# Shaping a nanobody against a heavy metal transport/detoxification protein

The target was a small heavy metal transport/detoxification protein from Actinomycetes, or possibly one domain of it. The site combined one face of a helix with the exposed edge of a neighbouring β-strand.

Target sequence: MTTGYAVTGMTCGHCATSVTNELNRVPGVETVSVDVEGGTVTIGSTTALDDEAVRAAVDEAGYQLTGKI

Starting nanobody sequence: QVQLVESGGGLVQAGGSLRLSCAVSGRTDSVHTVGWFRQAPGKEREFVAGIQLGLGTTYVADSAKGRFTISRDNAKNSVYLQMDSLKPEDTALYYCAASKAYVARPGYRERNFDYWGQGTQVTVSS

Computed backbone of the complex, before any changes:
């Protein structure tokens, strides 16, 4: 399954690697794709993700999760 | 368009070593993960090792842990699989694969890889 999240604060190319590094630690995450210009992160998983864990990972990377798409 | 070319396979005696290379060309800036898979005769293709480009995060399958090491050379757009302490059970066709996504540990499955090489044969004799 694929879940999209709206994320603000991503302003540069290094943002993709930073947010991905934190998302690698969230249980169930298989793939991460980041659209820095569009302000979205798309996560592939086999099961439903824990939205609080995703939020915490985005916060740790220095950005803000603003919604679920 | 991404092309993957494996090299370095061959015949080696048990206990020996080989180093496989995967040359990545084309739109290399769109590739974020490279993985090695292998398929022995009569078996399903299985994950061996993978690396997230840019991050450098690696994962090695349990069957190869402690014996195989994955690395990359940014200057050459190449990913290497160093195989030490080879066993006859390691005999297989080894494939390099690339993904446009960053692939995390549980996602090292065939379905998450967009581009595949032709494979290089590794044969380990007893």
């Amino acid at each position: 399954m694929t879940t999209g999240y709206a994320v603000t604060g991503m302003t540069c190319g290094h943002c993709a690697t930073s947010v991905t590094n934190e998302l690698n630690r969230v249980p169930g995450v298989e793939t991460v794709s980041v659209d820095v210009e569009g302000g979205t992160v798309t996560i592939g998983s086999t099961t439903a993700l824990d939205d609080e864990a995703v939020r915490a990972a985005v916060d740790e990377a220095g950005y803000q999760l603003t919604g679920k798409i | 368009q991404v092309q993957l070319v494996e090299s370095g396979g061959g015949l080696v005696q048990a206990g020996g070593s080989l180093r496989l290379s995967c040359a990545v060309s084309g739109r290399t800036d769109s590739v974020h993960t490279v993985g090695w898979f292998r398929q022995a005769p009569g078996k399903e293709r299985e994950f061996v090792a993978g690396i997230q480009l840019g991050l450098g995060t690696t994962y090695v399958a349990d069957s190869a842990k402690g014996r195989f090491t994955i690395s990359r050379d940014n200057a050459k757009n190449s990913v290497y699989l160093q195989m030490d302490s080879l066993k006859p059970e390691d005999t297989a066709l080894y494939y390099c694969a690339a993904s446009k996504a960053y692939v995390a540990r549980p996602g090292y499955r065939e379905r998450n890889f967009d581009y595949w090489g032709q494979g290089t044969q590794v044969t380990v004799s007893s």

Numbering runs sequentially along each chain, not by an antibody scheme. All structures and effects on binding described here were computed, not measured.

The nanobody's CDR2 loop faced the target's helix at Thr17, Thr20, Asn21 and Asn24. Its CDR3 loop lay along target residues Val29 to Val32, pairing with their backbone and forming salt bridges to Glu30. Each variant was built on the best design so far, called the baseline, and compared with it.

## 1. L55T

Leu55 in CDR2 rested against the target's Thr17, Thr20 and Asn21. Replacing it with threonine was predicted to weaken binding greatly, and no reliable pose emerged. Although these target residues are polar, threonines also carry methyl groups, which a shorter, more polar partner probably covered less well.

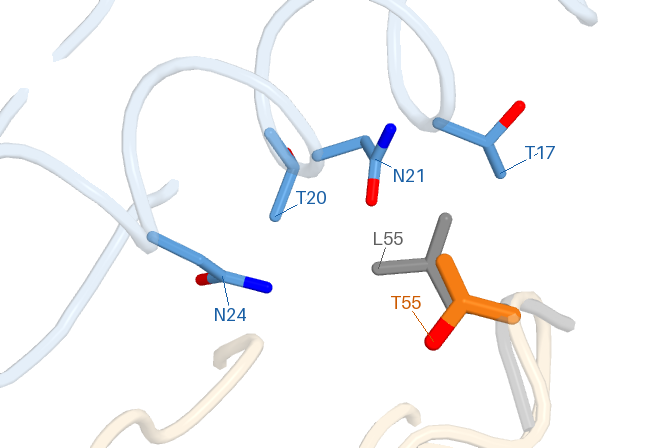
L55T overlaid on the earlier pose, with the old side chain gray, the new one orange, and target Thr17, Thr20, Asn21 and Asn24 blue. Here and below, any dashes link polar atoms that lie close in one sampled model; some don't hold up in repeat predictions, and the text doesn't count them.

## 2. L55S

The same leucine on the helix face was next exchanged for serine. This too brought a large predicted loss and an uncertain placement. Serine offers even less nonpolar surface than threonine, suggesting that a hydroxyl could not substitute for hydrocarbon packing here.

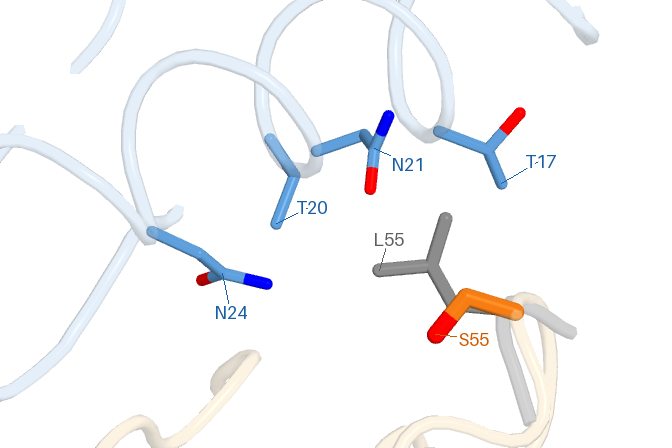
L55S overlaid on the earlier pose, beside target Thr17, Thr20, Asn21 and Asn24.

## 3. T57S

Thr57 in CDR2 had no consistent contact with the target. With serine in its place, predicted binding was essentially unchanged, and the baseline was kept. Ser57 grazed the target's Asn21, while the hydrogen bond from nanobody Gln52 to target Asn24 disappeared. The deleted methyl group apparently mattered little overall.

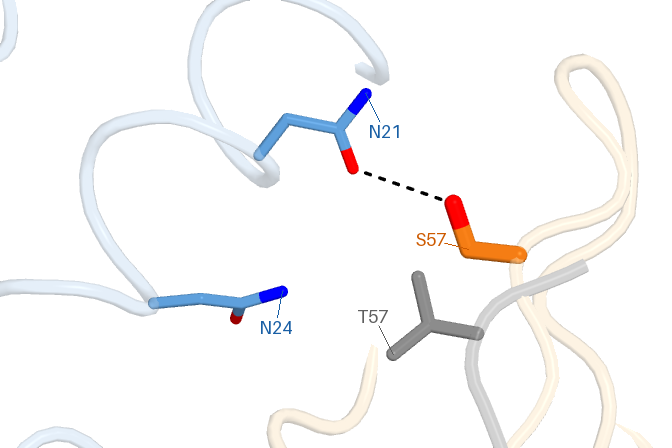
T57S near target Asn21 and Asn24.

## 4. A101M

Ala101 in CDR3 sat against Thr31 on the target's strand. Methionine there was predicted to weaken binding, and the complex could not be modelled with confidence. Paired backbones lie close together, so there may have been too little room for a long side chain.

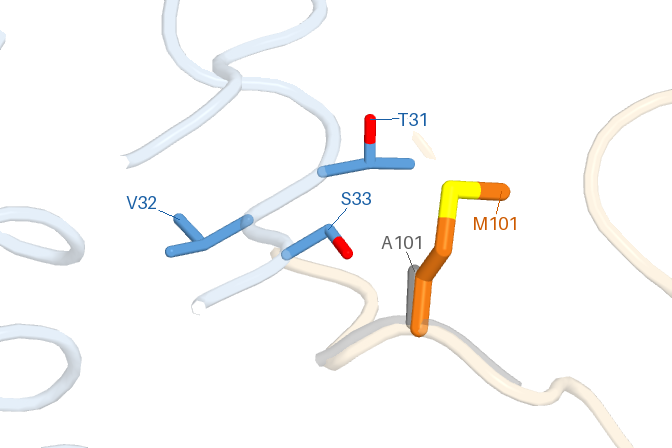
A101M beside target Thr31, Val32 and Ser33.

## 5. Y102F/V103P

In CDR3, Tyr102 leaned on the target's Thr20 and shared a backbone hydrogen bond with its Val32, while Val103 only brushed target Glu30 and Thr31. Changing them to phenylalanine and proline gave a large predicted loss, with no dependable pose. Proline may have distorted the paired backbone, or the tyrosine hydroxyl may have been needed. The variant could not separate these possibilities.

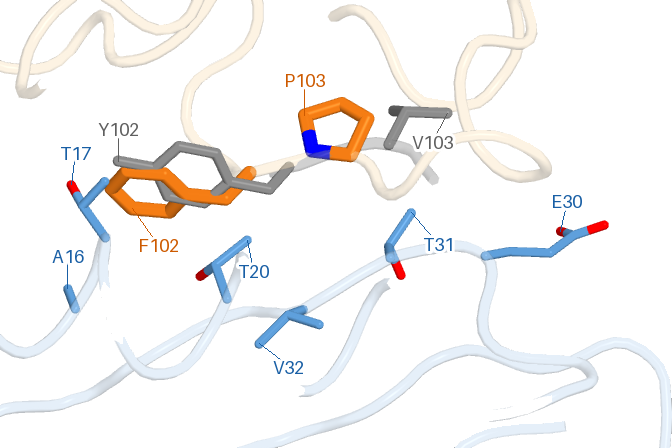
Y102F/V103P with target Ala16, Thr17, Thr20, Glu30, Thr31 and Val32.

## 6. A104D/R111S

Ala104 in CDR3 touched the target's Val29 and Glu30 and bonded to the latter backbone to backbone. Arg111, in the same loop, formed a salt bridge with that glutamate. Aspartate and serine at these positions were predicted to weaken binding sharply, leaving the placement unresolved. The pair added a negative charge and removed a positive one near an acidic residue, so electrostatics was a plausible cause.

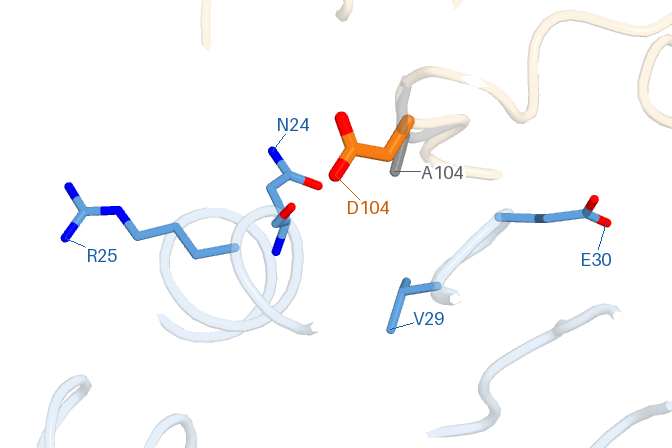
A104D overlaid on the earlier pose, near target Asn24, Arg25, Val29 and Glu30.

## 7. A104N

Ala104, which lay against target Val29 and Glu30, was then replaced with asparagine. The result was a predicted gain, and this variant became the baseline.

Asn104 kept the backbone bond to the target's Glu30, packed against its Asn24 and Glu30, and added hydrogen bonds to the backbone of its Asn24 and Val29. Unlike aspartate, asparagine is neutral and can donate hydrogen bonds. Its amide probably satisfied backbone groups at the end of the helix that alanine's methyl could not.

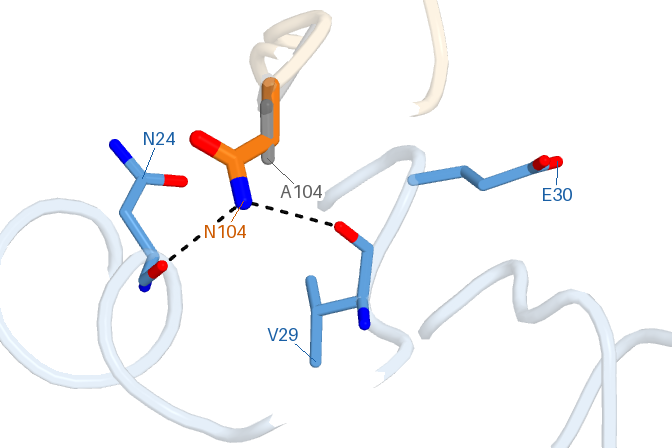
A104N among target Asn24, Val29 and Glu30.

## 8. G107A

Gly107 in CDR3 made only glancing contact with the target's Glu30. Adding a methyl group produced a large predicted loss and no trustworthy pose. So light a contact does not explain this, but glycine permits backbone angles that alanine disfavors, and the loop may have depended on them.

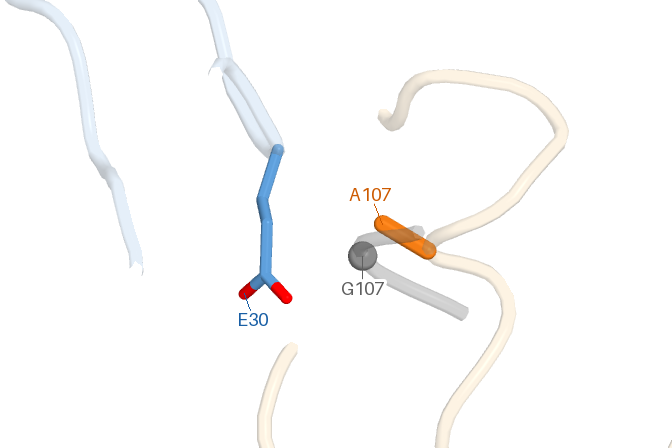
G107A near target Glu30.

## 9. G107A/R111E

Here alanine at Gly107, on the fringe of target Glu30, was combined with glutamate at Arg111, one of that residue's salt-bridge partners. Binding was predicted to weaken greatly, again without a settled pose. Repulsion between the glutamates was possible, but G107A alone had caused a large predicted loss, so the charge reversal's share was unknown.

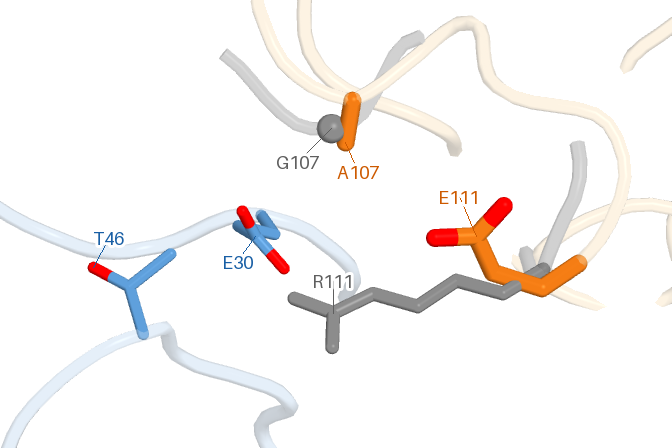
G107A/R111E with target Glu30 and Thr46.

## 10. L55D

In the current baseline, Leu55 covered the target's Thr17 and Thr20. Aspartate in its place led to a large predicted loss, and the nanobody found no convincing position. As with threonine and serine, nonpolar surface was probably missed, with the possible added cost of burying a charge.

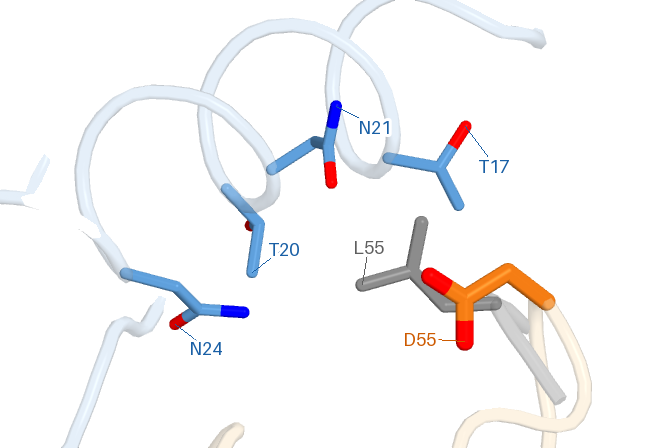
L55D overlaid on the earlier pose, beside target Thr17, Thr20, Asn21 and Asn24.

## 11. N104Q/N112R

Asn104 bonded to the target's backbone at Asn24, Val29 and Glu30, and Asn112 in CDR3 lay against target Thr31. Lengthening them to glutamine and arginine was predicted to weaken binding severely, and the pose became uncertain. An extra methylene could have carried the amide past its partners, or arginine could have crowded the strand. Neither replacement was tested alone.

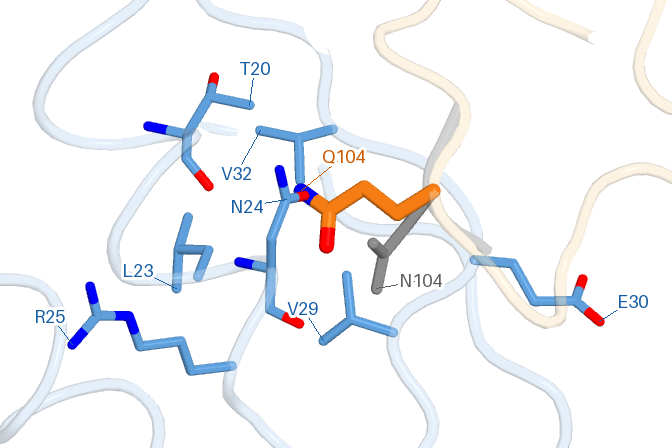
N104Q overlaid on the earlier pose, with target residues including Asn24, Val29 and Glu30.

## 12. L55P/R111S

Proline replaced Leu55, which packed against target Thr17 and Thr20, and serine replaced Arg111, which paired with target Glu30. Together they gave a large predicted gain, and the variant became the new baseline.

Pro55 retained both threonine contacts, whereas Ser111 had no steady contact with the target. Elsewhere, nanobody Tyr102 now packed against target Val32, and nanobody Pro106 against target Glu30. Proline, nonpolar like leucine, may have preserved the packing while stiffening CDR2, and removing the arginine may have let CDR3 settle closer. Credit could not be divided between them, but the Arg111 salt bridge was dispensable in this combination.

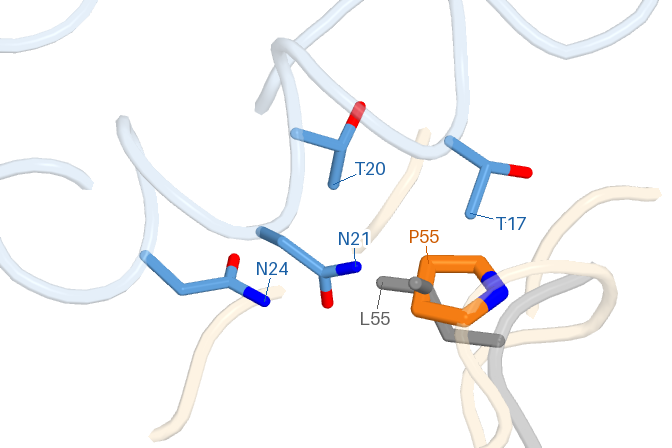
L55P beside target Thr17, Thr20, Asn21 and Asn24.

## 13. Q52H

Gln52 in CDR2 formed a hydrogen bond with the target's Asn24. Histidine there was predicted to weaken binding substantially.

His52 merely grazed target Thr20. Nanobody Tyr59 and Asn104 gained hydrogen bonds to target Asn24, and nanobody Asn112 gained one to target Glu30. However, Pro55 lost its packing on target Thr20, and Asn104 lost its bonds to the backbone of target Asn24 and Val29. The rigid ring seems to have shifted the interface, and the new bonds apparently did not repay what was lost.

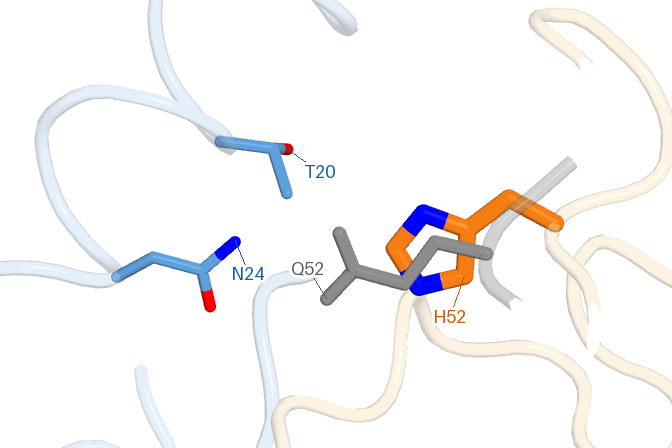
Q52H near target Thr20 and Asn24.

## 14. R109V

Arg109 in CDR3 supplied the remaining salt bridge to the target's Glu30. A large predicted loss followed its replacement with valine, and no reliable complex was obtained. Short and uncharged, valine probably left the carboxylate without a suitable partner.

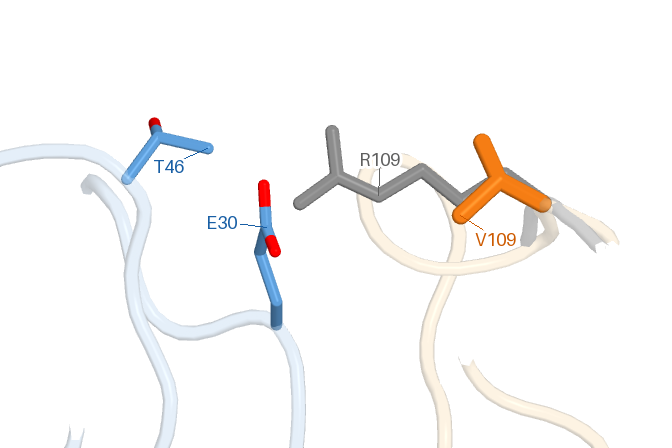
R109V overlaid on the earlier pose, with target Glu30 and Thr46.

## 15. N104T

Asn104, whose side chain reached the backbone of target Asn24 and Val29, was changed to threonine. This was predicted to weaken binding greatly and left the pose in doubt. Threonine's hydroxyl probably could not reproduce the amide's bonds. Because the smaller alanine had been tolerated earlier, branching close to the backbone may also have interfered.

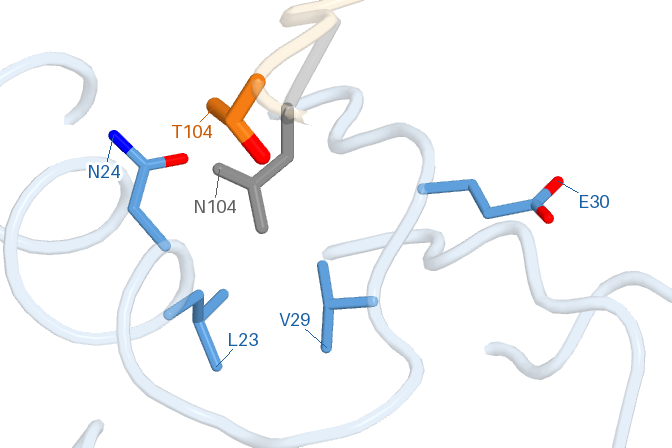
N104T overlaid on the earlier pose, among target Leu23, Asn24, Val29 and Glu30.

## 16. G54I/Y102L

Gly54 in CDR2 lightly touched the target's Thr17, while Tyr102 packed against target Thr20 and Val32 and bonded to the latter's backbone. Isoleucine and leucine at these positions yielded a large predicted loss, with no credible placement. Isoleucine may have strained CDR2, or leucine may have spanned helix and strand less well than the aromatic ring. Either could have been responsible.

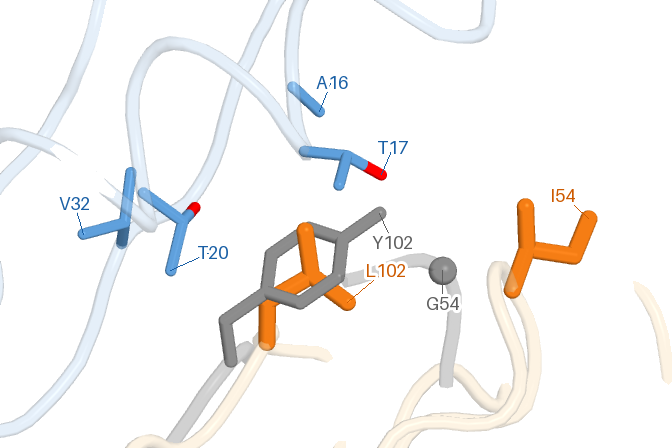
G54I/Y102L with target Ala16, Thr17, Thr20 and Val32.

## The final design

The best design was variant 12, carrying L55P/A104N/R111S. Its interface was modelled with confidence and represented a large predicted gain over the starting nanobody.

Final nanobody sequence: QVQLVESGGGLVQAGGSLRLSCAVSGRTDSVHTVGWFRQAPGKEREFVAGIQLGPGTTYVADSAKGRFTISRDNAKNSVYLQMDSLKPEDTALYYCAASKAYVNRPGYRESNFDYWGQGTQVTVSS

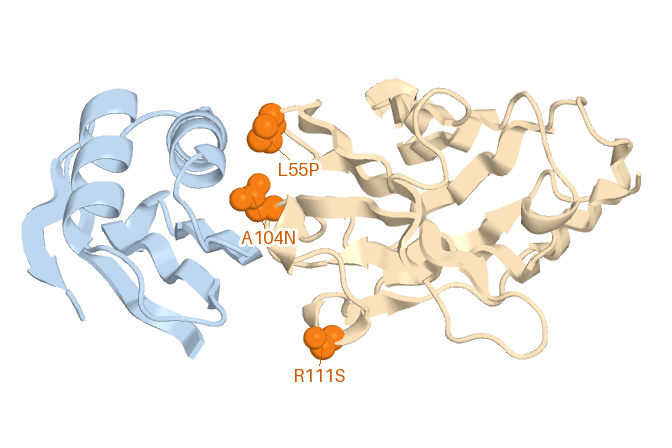
The final complex, with the target pale blue, the nanobody pale orange, and side chains that differ from the start as orange spheres.

## What the target wants from a binder

On the helix, the predictions favored nonpolar cover for target Thr17 and Thr20, supplied by leucine or proline at nanobody position 55. Small polar or acidic residues there fared poorly. Target Asn24 was better served by glutamine than by histidine at position 52.

Along the strand, they favored backbone pairing from nanobody positions 102 and 104 to target Val32 and Glu30. Tyr102 bridged helix and strand, although it was never replaced alone, and the small Ala101 lay beside Asn112 on target Thr31. Position 104 did best with asparagine, a short, neutral amide able to reach the backbone of target Asn24 and Val29. Target Glu30 called for the positive charge of Arg109, with packing from Pro106, but did not need a second arginine in the final design.

The predictions argued against bulk at nanobody position 101, threonine at 104, and even a methyl group at 107. Acidic residues near target Glu30 also looked unfavorable, though they were tried only alongside other replacements.